Mutations in a minibinder against D,D-heptose 1,7-bisphosphate phosphatase

The starting design is a 73-residue helical minibinder that lays its second and third helices against D,D-heptose 1,7-bisphosphate phosphatase from Cytophagales. All structures and binding outcomes described here come from computation, not measurement.

Target sequence: MNKAIFLDRDGVINVERGKYTFKPEDFTIEAGVKEALEILKKNGYVTVVITNQAGIAKGIYTKEDVEACHAKMHKELPGLIDDVFYAPHYPPISESLGRKPDSLLFERALALYNVDPQQSWMVGDNDRDLVPARKLGMHTVGIGAVERFHSADACVSSLLEAVTSIILK

Starting design: MSRLTEEEREFLREMRRYARKVPGRMGPALRRFIRRVERKLLRLAKSKSPKERRRRIIRDFRDEFEELVKDYR

The predicted pose of the binder on its target:
Amino acid sequence: MNKAIFLDRDGVINVERGKYTFKPEDFTIEAGVKEALEILKKNGYVTVVITNQAGIAKGIYTKEDVEACHAKMHKELPGLIDDVFYAPHYPPISESLGRKPDSLLFERALALYNVDPQQSWMVGDNDRDLVPARKLGMHTVGIGAVERFHSADACVSSLLEAVTSIILK
Amino acid sequence: MSRLTEEEREFLREMRRYARKVPGRMGPALRRFIRRVERKLLRLAKSKSPKERRRRIIRDFRDEFEELVKDYR
């Protein structure tokens, strides 16, 4: 079975802006992310991004907008992210089992990549992102102040710190 | 006792037929998804939800199901 790193997008891969990021020019890769992912790939991790994109259901942006940002992400991080799953749903408007904290997209990735959750991690900047991974038996890292998390095994300030200080020690 | 429409019953049967053909660990994940969809549809039926809302919910879950299985079609 494979080991994997699951990643939130906004606030982990790209800079969190405090508002919807749907234009490629607003999609900026966080400092240290490329290095962190290179280390993870060198160490044999499957890398999967799982992100809620409620702006699609809200009519603020389109599937095509999201995919344009993801094309930029792959261009800047070539070969470093194995898959990206996004949930376009928003509960007041649409029904979904794929929107975090529901675990469906994690379960899809576990099956598709034959992942052992006990050798795997989720890194997120919101406790909602960590809940489904922890429920499935993965280890968890929160990016941010420890007070913001109930489901994190450790808290750090960046993905690079998560990789070097927690995941790989 | 089911109070599902024929459209809702056919949607569930369609998903179940497909889930039986999917290999490996994805099979159980799809079966869990189908059970949760069925529970939601039954709750809406019991609450006398409008037919248009129930049809919209089928469309939403169909879209989600199609995405889940696209690599196995």

The binder's F33 and F61 rest on target L97, and its F33 and L68 on target L104. Binder D60 and E64 hydrogen-bond to the target loop running from E95 to G98, while binder R25 and M26 lie against target A111. Salt bridges surround these contacts: binder R32, R36 and K40 pair with target E107, D102 and E95, respectively, and binder E67 and D71 both pair with target R108.

Each variant carries mutations in the binder and is compared with its parent, the best design so far, called the reference.

(1) R25E+E67P, compared with the starting design, is predicted to reduce affinity for the target. In the reference, binder R25 touches target A111 and hydrogen-bonds to the backbone of target V115, and binder E67 pairs with target R108. The variant has no reliable placement, so its contacts are unknown. Proline removes a favorable charge and may distort helix 3, but the two mutations cannot be judged separately. Neither is kept.

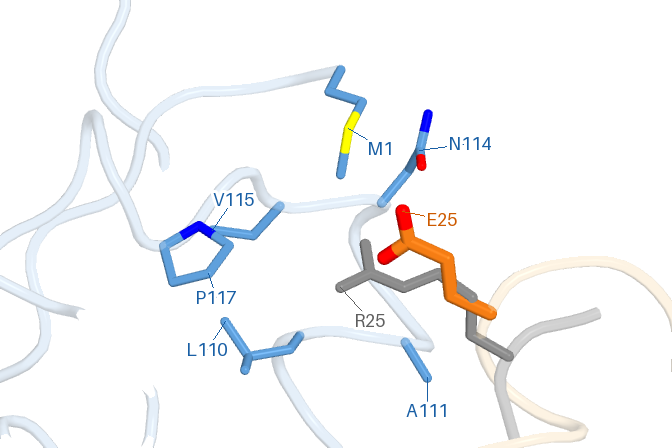
R25E near target A111, N114 and V115, with the old side chain in gray, the new one in orange and target residues in blue. In every panel, a dashed line is a polar contact in that particular model; the discussion ignores those that don't recur across predictions.

(2) Relative to the reference, A29K+E64D+E67S is expected to bind worse. Beforehand, binder A29 only grazes target E107, E64 hydrogen-bonds to target S96 and the backbone of L97 and G98, and E67 pairs with target R108. The new complex is too uncertain to interpret. The shorter aspartate may reach the loop poorly, and serine cannot form a salt bridge. The reference stands.

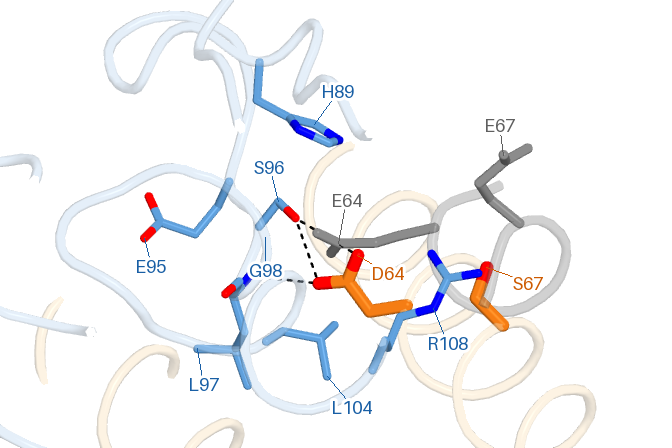
E64D+E67S beside target S96, L97, G98 and R108.

(3) R25S+R32Y+R36T yields a binder that is predicted to grip the target less firmly than the reference, and it is set aside. It gives up three arginines, which contact target A111 and V115, E107, and L97 and D102, respectively. No dependable binding geometry emerges, although losing positive charge opposite two target carboxylates is a plausible cost.

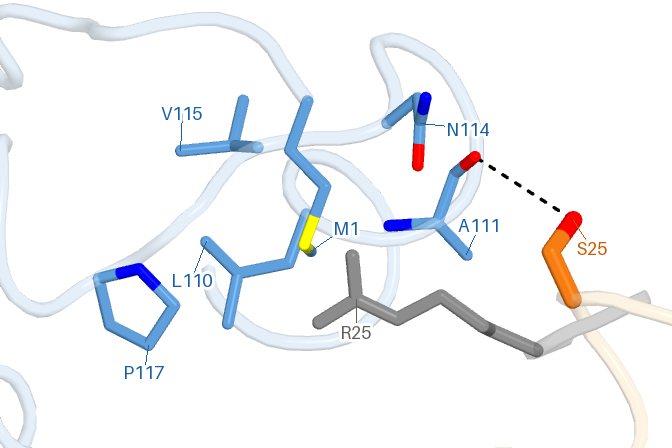
R25S near target A111, N114 and V115.

(4) The modelled grip of the F33L+L68Y+D71Y variant on the target loosens. In the reference, binder F33 and L68 cover the nonpolar patch of target L97 and L104, and binder D71 pairs with target R108. The variant's position is unresolved. Leucine may underfill the patch, while two tyrosines may crowd its edge and remove a charge partner. The mutations are dropped.

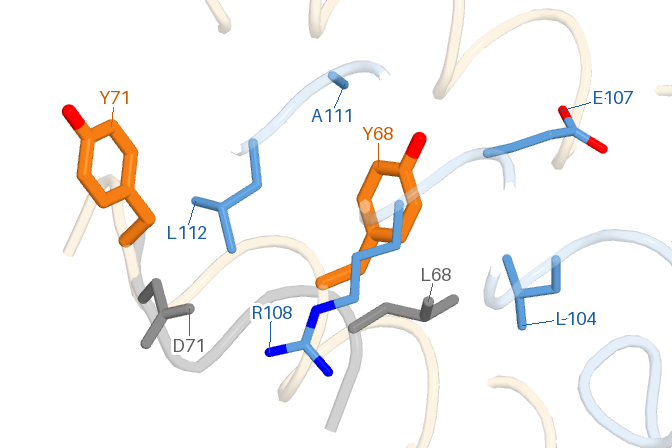
L68Y+D71Y opposite target L104, R108 and L112.

(5) The K40R+E67Q variant is predicted to bind about as well as the reference, which is retained. Binder R40 keeps the lysine's salt bridge to target E95 and adds one to D102, while binder R36 loses its own bridge to that aspartate. Binder Q67 gives up the glutamate's bonds to target R108 and scarcely reaches it. Gains and losses may cancel, or these bridges may contribute little.

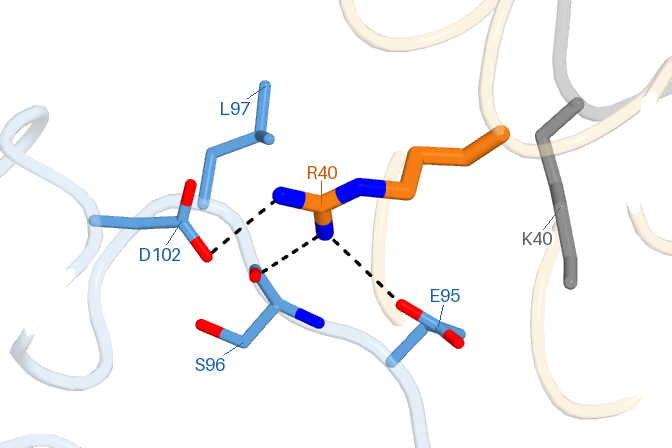
K40R beside target E95, S96, L97 and D102.

(6) A29V, compared with the reference, is predicted to enhance affinity greatly. Where alanine hardly meets target E107, valine packs against it, and binder R25 gains a hydrogen bond to the backbone of target A111. The two added methyl groups probably fill a gap along the nonpolar stem of the glutamate and help seat helix 2. The gain belongs to this single mutation, and the variant becomes the reference.

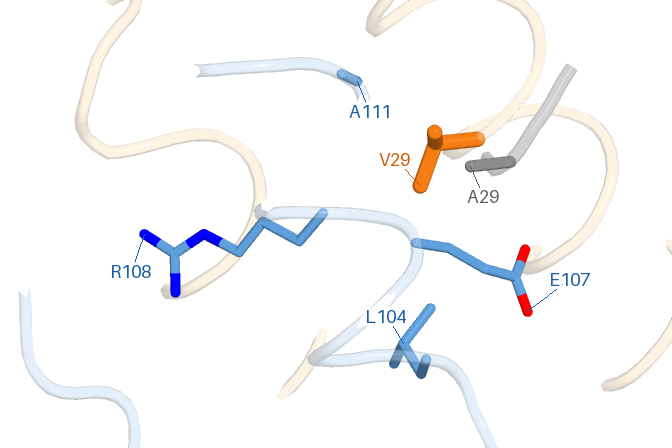
A29V among target L104, E107, R108 and A111.

(7) Relative to the new reference, K40R is expected to bind about the same and is not adopted. Lysine and arginine each form a salt bridge with target E95, suggesting that either positive side chain serves in this setting.

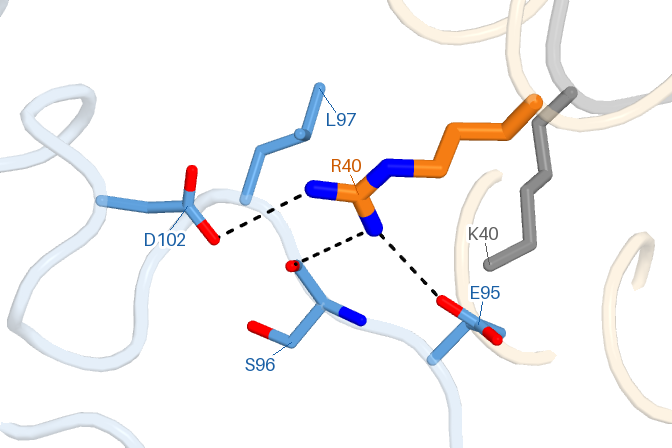
K40R with target E95 and D102 nearby.

(8) E67D yields a binder that is modelled to grip the target about as firmly as the reference. Aspartate preserves both the salt bridge and the backbone hydrogen bond to target R108, and binder R32 gains packing against target E107. Position 67 appears to tolerate a shorter acid. The reference is unchanged.

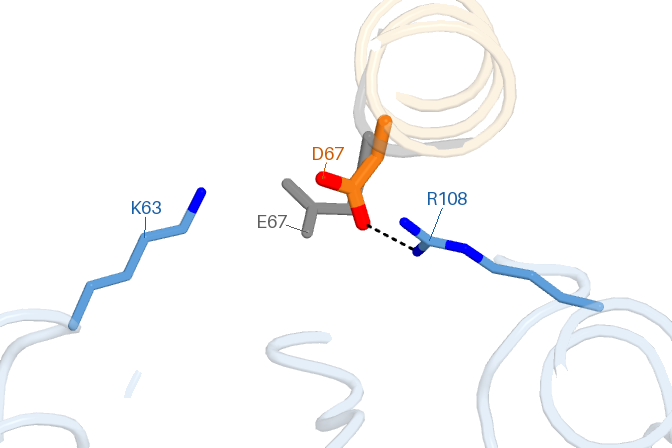
E67D with target K63 and R108.

(9) The predicted grip of the F61L+E64D+K70R variant loosens. Binder F61 spans target E95, S96 and L97, whereas leucine reaches only L97. Binder D64 gains a hydrogen bond to target H89 but loses the one to the G98 backbone, along with packing on H89 and L97. Binder R70, like the lysine, places a positive charge near target R108. Thinner coverage of the loop is a likely cause, and the variant is discarded.

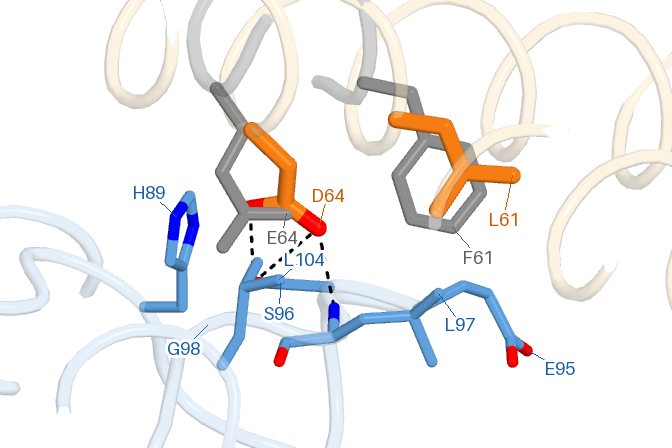
F61L+E64D against target H89, E95, S96, L97 and G98.

(10) The R25K+V29E+R56Q variant is predicted to bind far worse than the reference. Before mutation, binder R25 contacts target A111 and N114, V29 rests on target E107, and R56 brushes target I93. The variant cannot be placed with confidence. A glutamate at position 29 would set one negative charge against another where valine is beneficial, though the other mutations may share responsibility. None is retained.

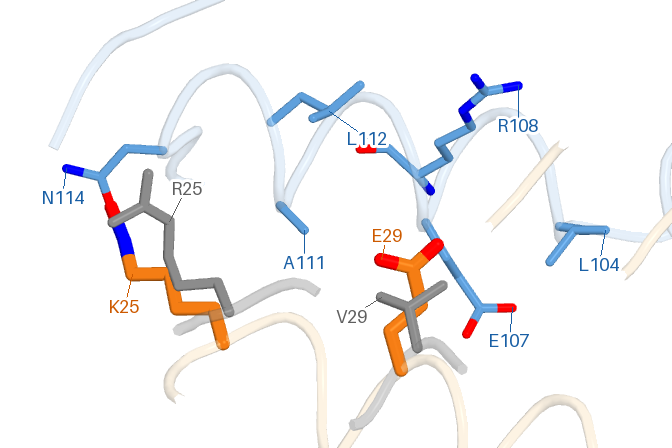
R25K+V29E near target E107, A111 and N114.

(11) F61Y, compared with the reference, is predicted to preserve affinity. Tyrosine lies across target E95, S96 and L97 as phenylalanine does, so the ring seems to do the work and the hydroxyl adds no evident contact here. The reference keeps F61.

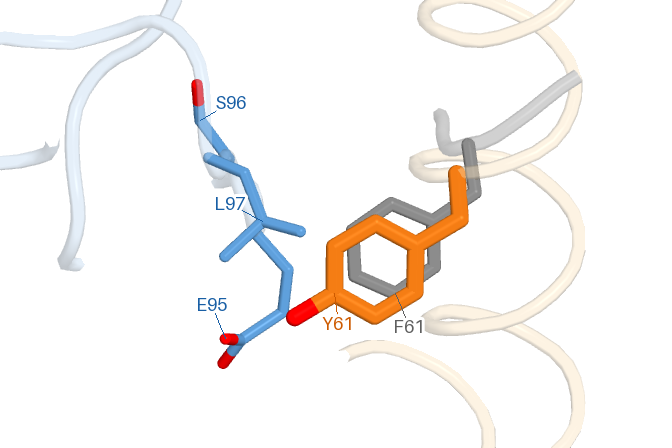
F61Y against target E95, S96 and L97.

(12) Relative to the reference, R25M+E64D+D71V is expected to bind far worse and is rejected. Binder M25 still touches target A111 but lacks the arginine's hydrogen bond to its backbone. Binder D64 again bonds to target H89 while losing G98, and now packs only against S96. Binder V71 forfeits the salt bridge to target R108. Weakening three parts of the interface together may explain the size of the loss.

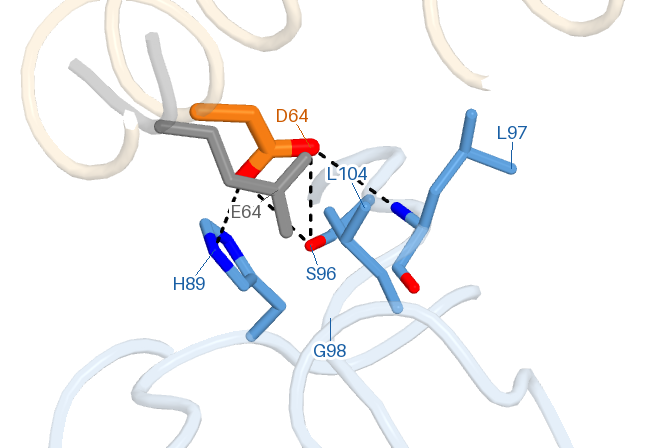
E64D among target H89, S96, L97, G98 and L104.

(13) R32K+E67R+L68T yields a binder with a weaker computed grip than the reference. Binder K32 maintains the salt bridge to target E107. Position 67, its charge reversed, leaves target R108 for P88 and H89, and binder T68 retains contact with target R108 but loses L104. The new contacts apparently fail to offset the lost charge pairing and nonpolar packing. The reference stays in place.

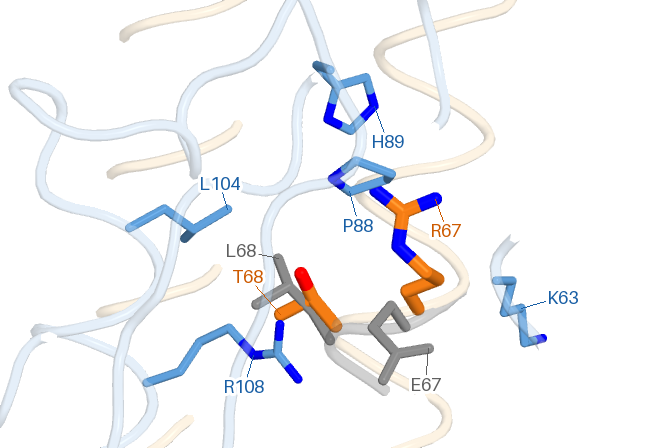
E67R+L68T near target P88, H89, L104 and R108.

(14) The modelled grip of the R36Y+D60R+E64M variant loosens sharply. Binder Y36 stays on target L97 without the salt bridge to D102. Binder R60 loses the aspartate's packing and its hydrogen bond to the target E95 backbone. Binder M64 touches only target H89, making none of the glutamate's hydrogen bonds to S96, L97 and G98. The loop probably needs the hydrogen-bond acceptors that the two acids supply. These mutations are not carried forward.

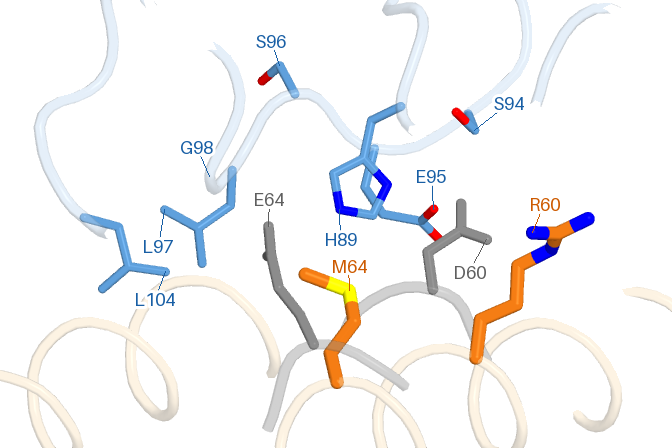
D60R+E64M along target H89 and the loop from S94 to G98.

(15) The I34V+K40R+I57A variant is predicted to bind better and becomes the reference. Binder R40 keeps the salt bridge to target E95, adds one to D102 and hydrogen-bonds to the S96 backbone. Binder A57 rests on target E95 as isoleucine does, and position 34 has no lasting target contact before or after. Because K40R alone is neutral in variant 7, one or both smaller side chains probably matter, perhaps by letting the arginine settle closer to the loop.

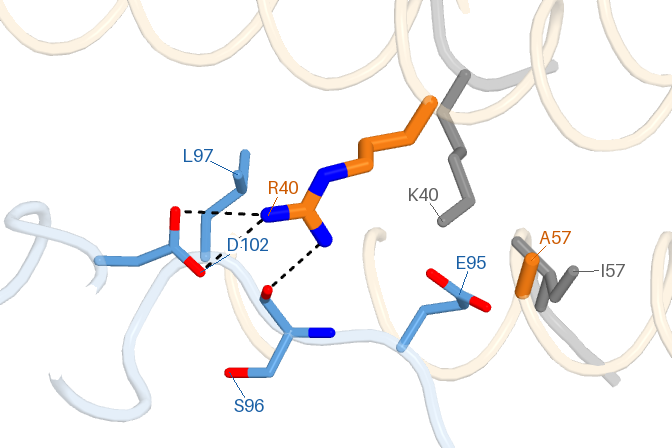
K40R+I57A beside target E95, S96, L97 and D102.

(16) F61Y+Y72S, compared with this reference, is predicted to enhance affinity, and both mutations are kept. Binder Y61 preserves the ring's packing and now hydrogen-bonds to target E95, which loses its bridge to binder R40. Position 72 makes no steady target contact in either form, but binder D71 gains contact with target L112, and binder K70 no longer sits close to the like-charged target R108. F61Y is neutral in variant 11, so the benefit may come from Y72S, from the changed surroundings of the tyrosine, or from both.

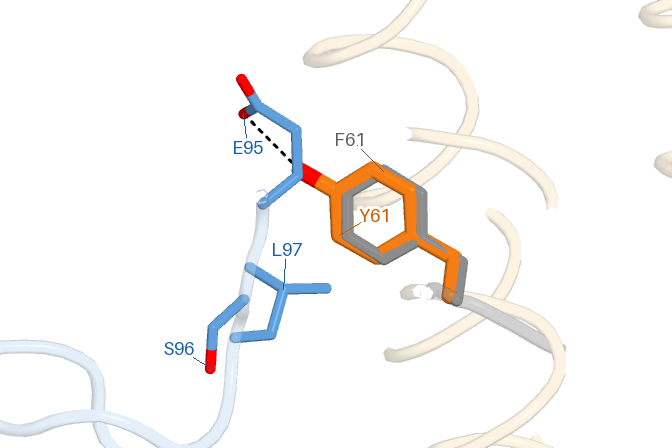
F61Y with target E95, S96 and L97.

The best design overall is variant 16, which carries A29V+I34V+K40R+I57A+F61Y+Y72S. It is predicted to bind far better than the starting design, and its interface is modelled with confidence.

Final design: MSRLTEEEREFLREMRRYARKVPGRMGPVLRRFVRRVERRLLRLAKSKSPKERRRRAIRDYRDEFEELVKDSR

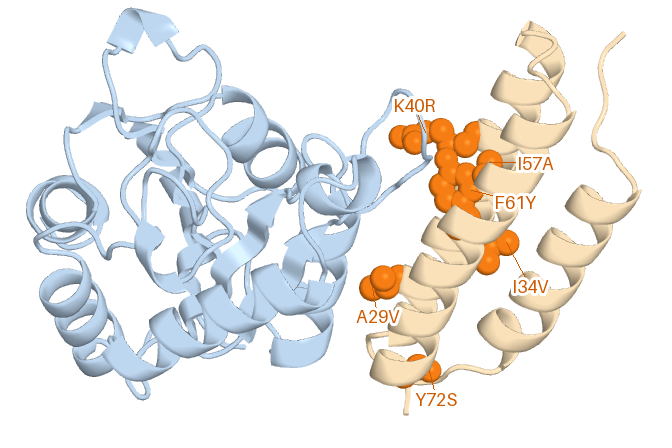
The whole final complex, with the target in pale blue, the binder in pale orange and the side chains that differ from the start as orange spheres.

The predictions favor a binder that covers target L97 and L104 with large nonpolar side chains, here F33, L68 and an aromatic ring at position 61. The clearest single preference is for valine over alanine at binder position 29, against target E107. The target loop from E95 to G98 appears best served by hydrogen-bond acceptors, namely binder D60 and a full-length glutamate at 64. Around this center, the favored designs match charge: basic residues at binder positions 32, 36 and 40 face target E107 and D102, and acids at 67 and 71 face target R108, with some latitude at 67. Binder R25 holds the far edge through the backbone of target A111.

The predictions disfavor variants that put a charge at binder position 29, shorten or replace E64, shrink the side chains at 33, 61 or 68, or remove several polar anchors at once. Each of these cautions rests on mutations made in combination, so it is less certain than the preference for V29.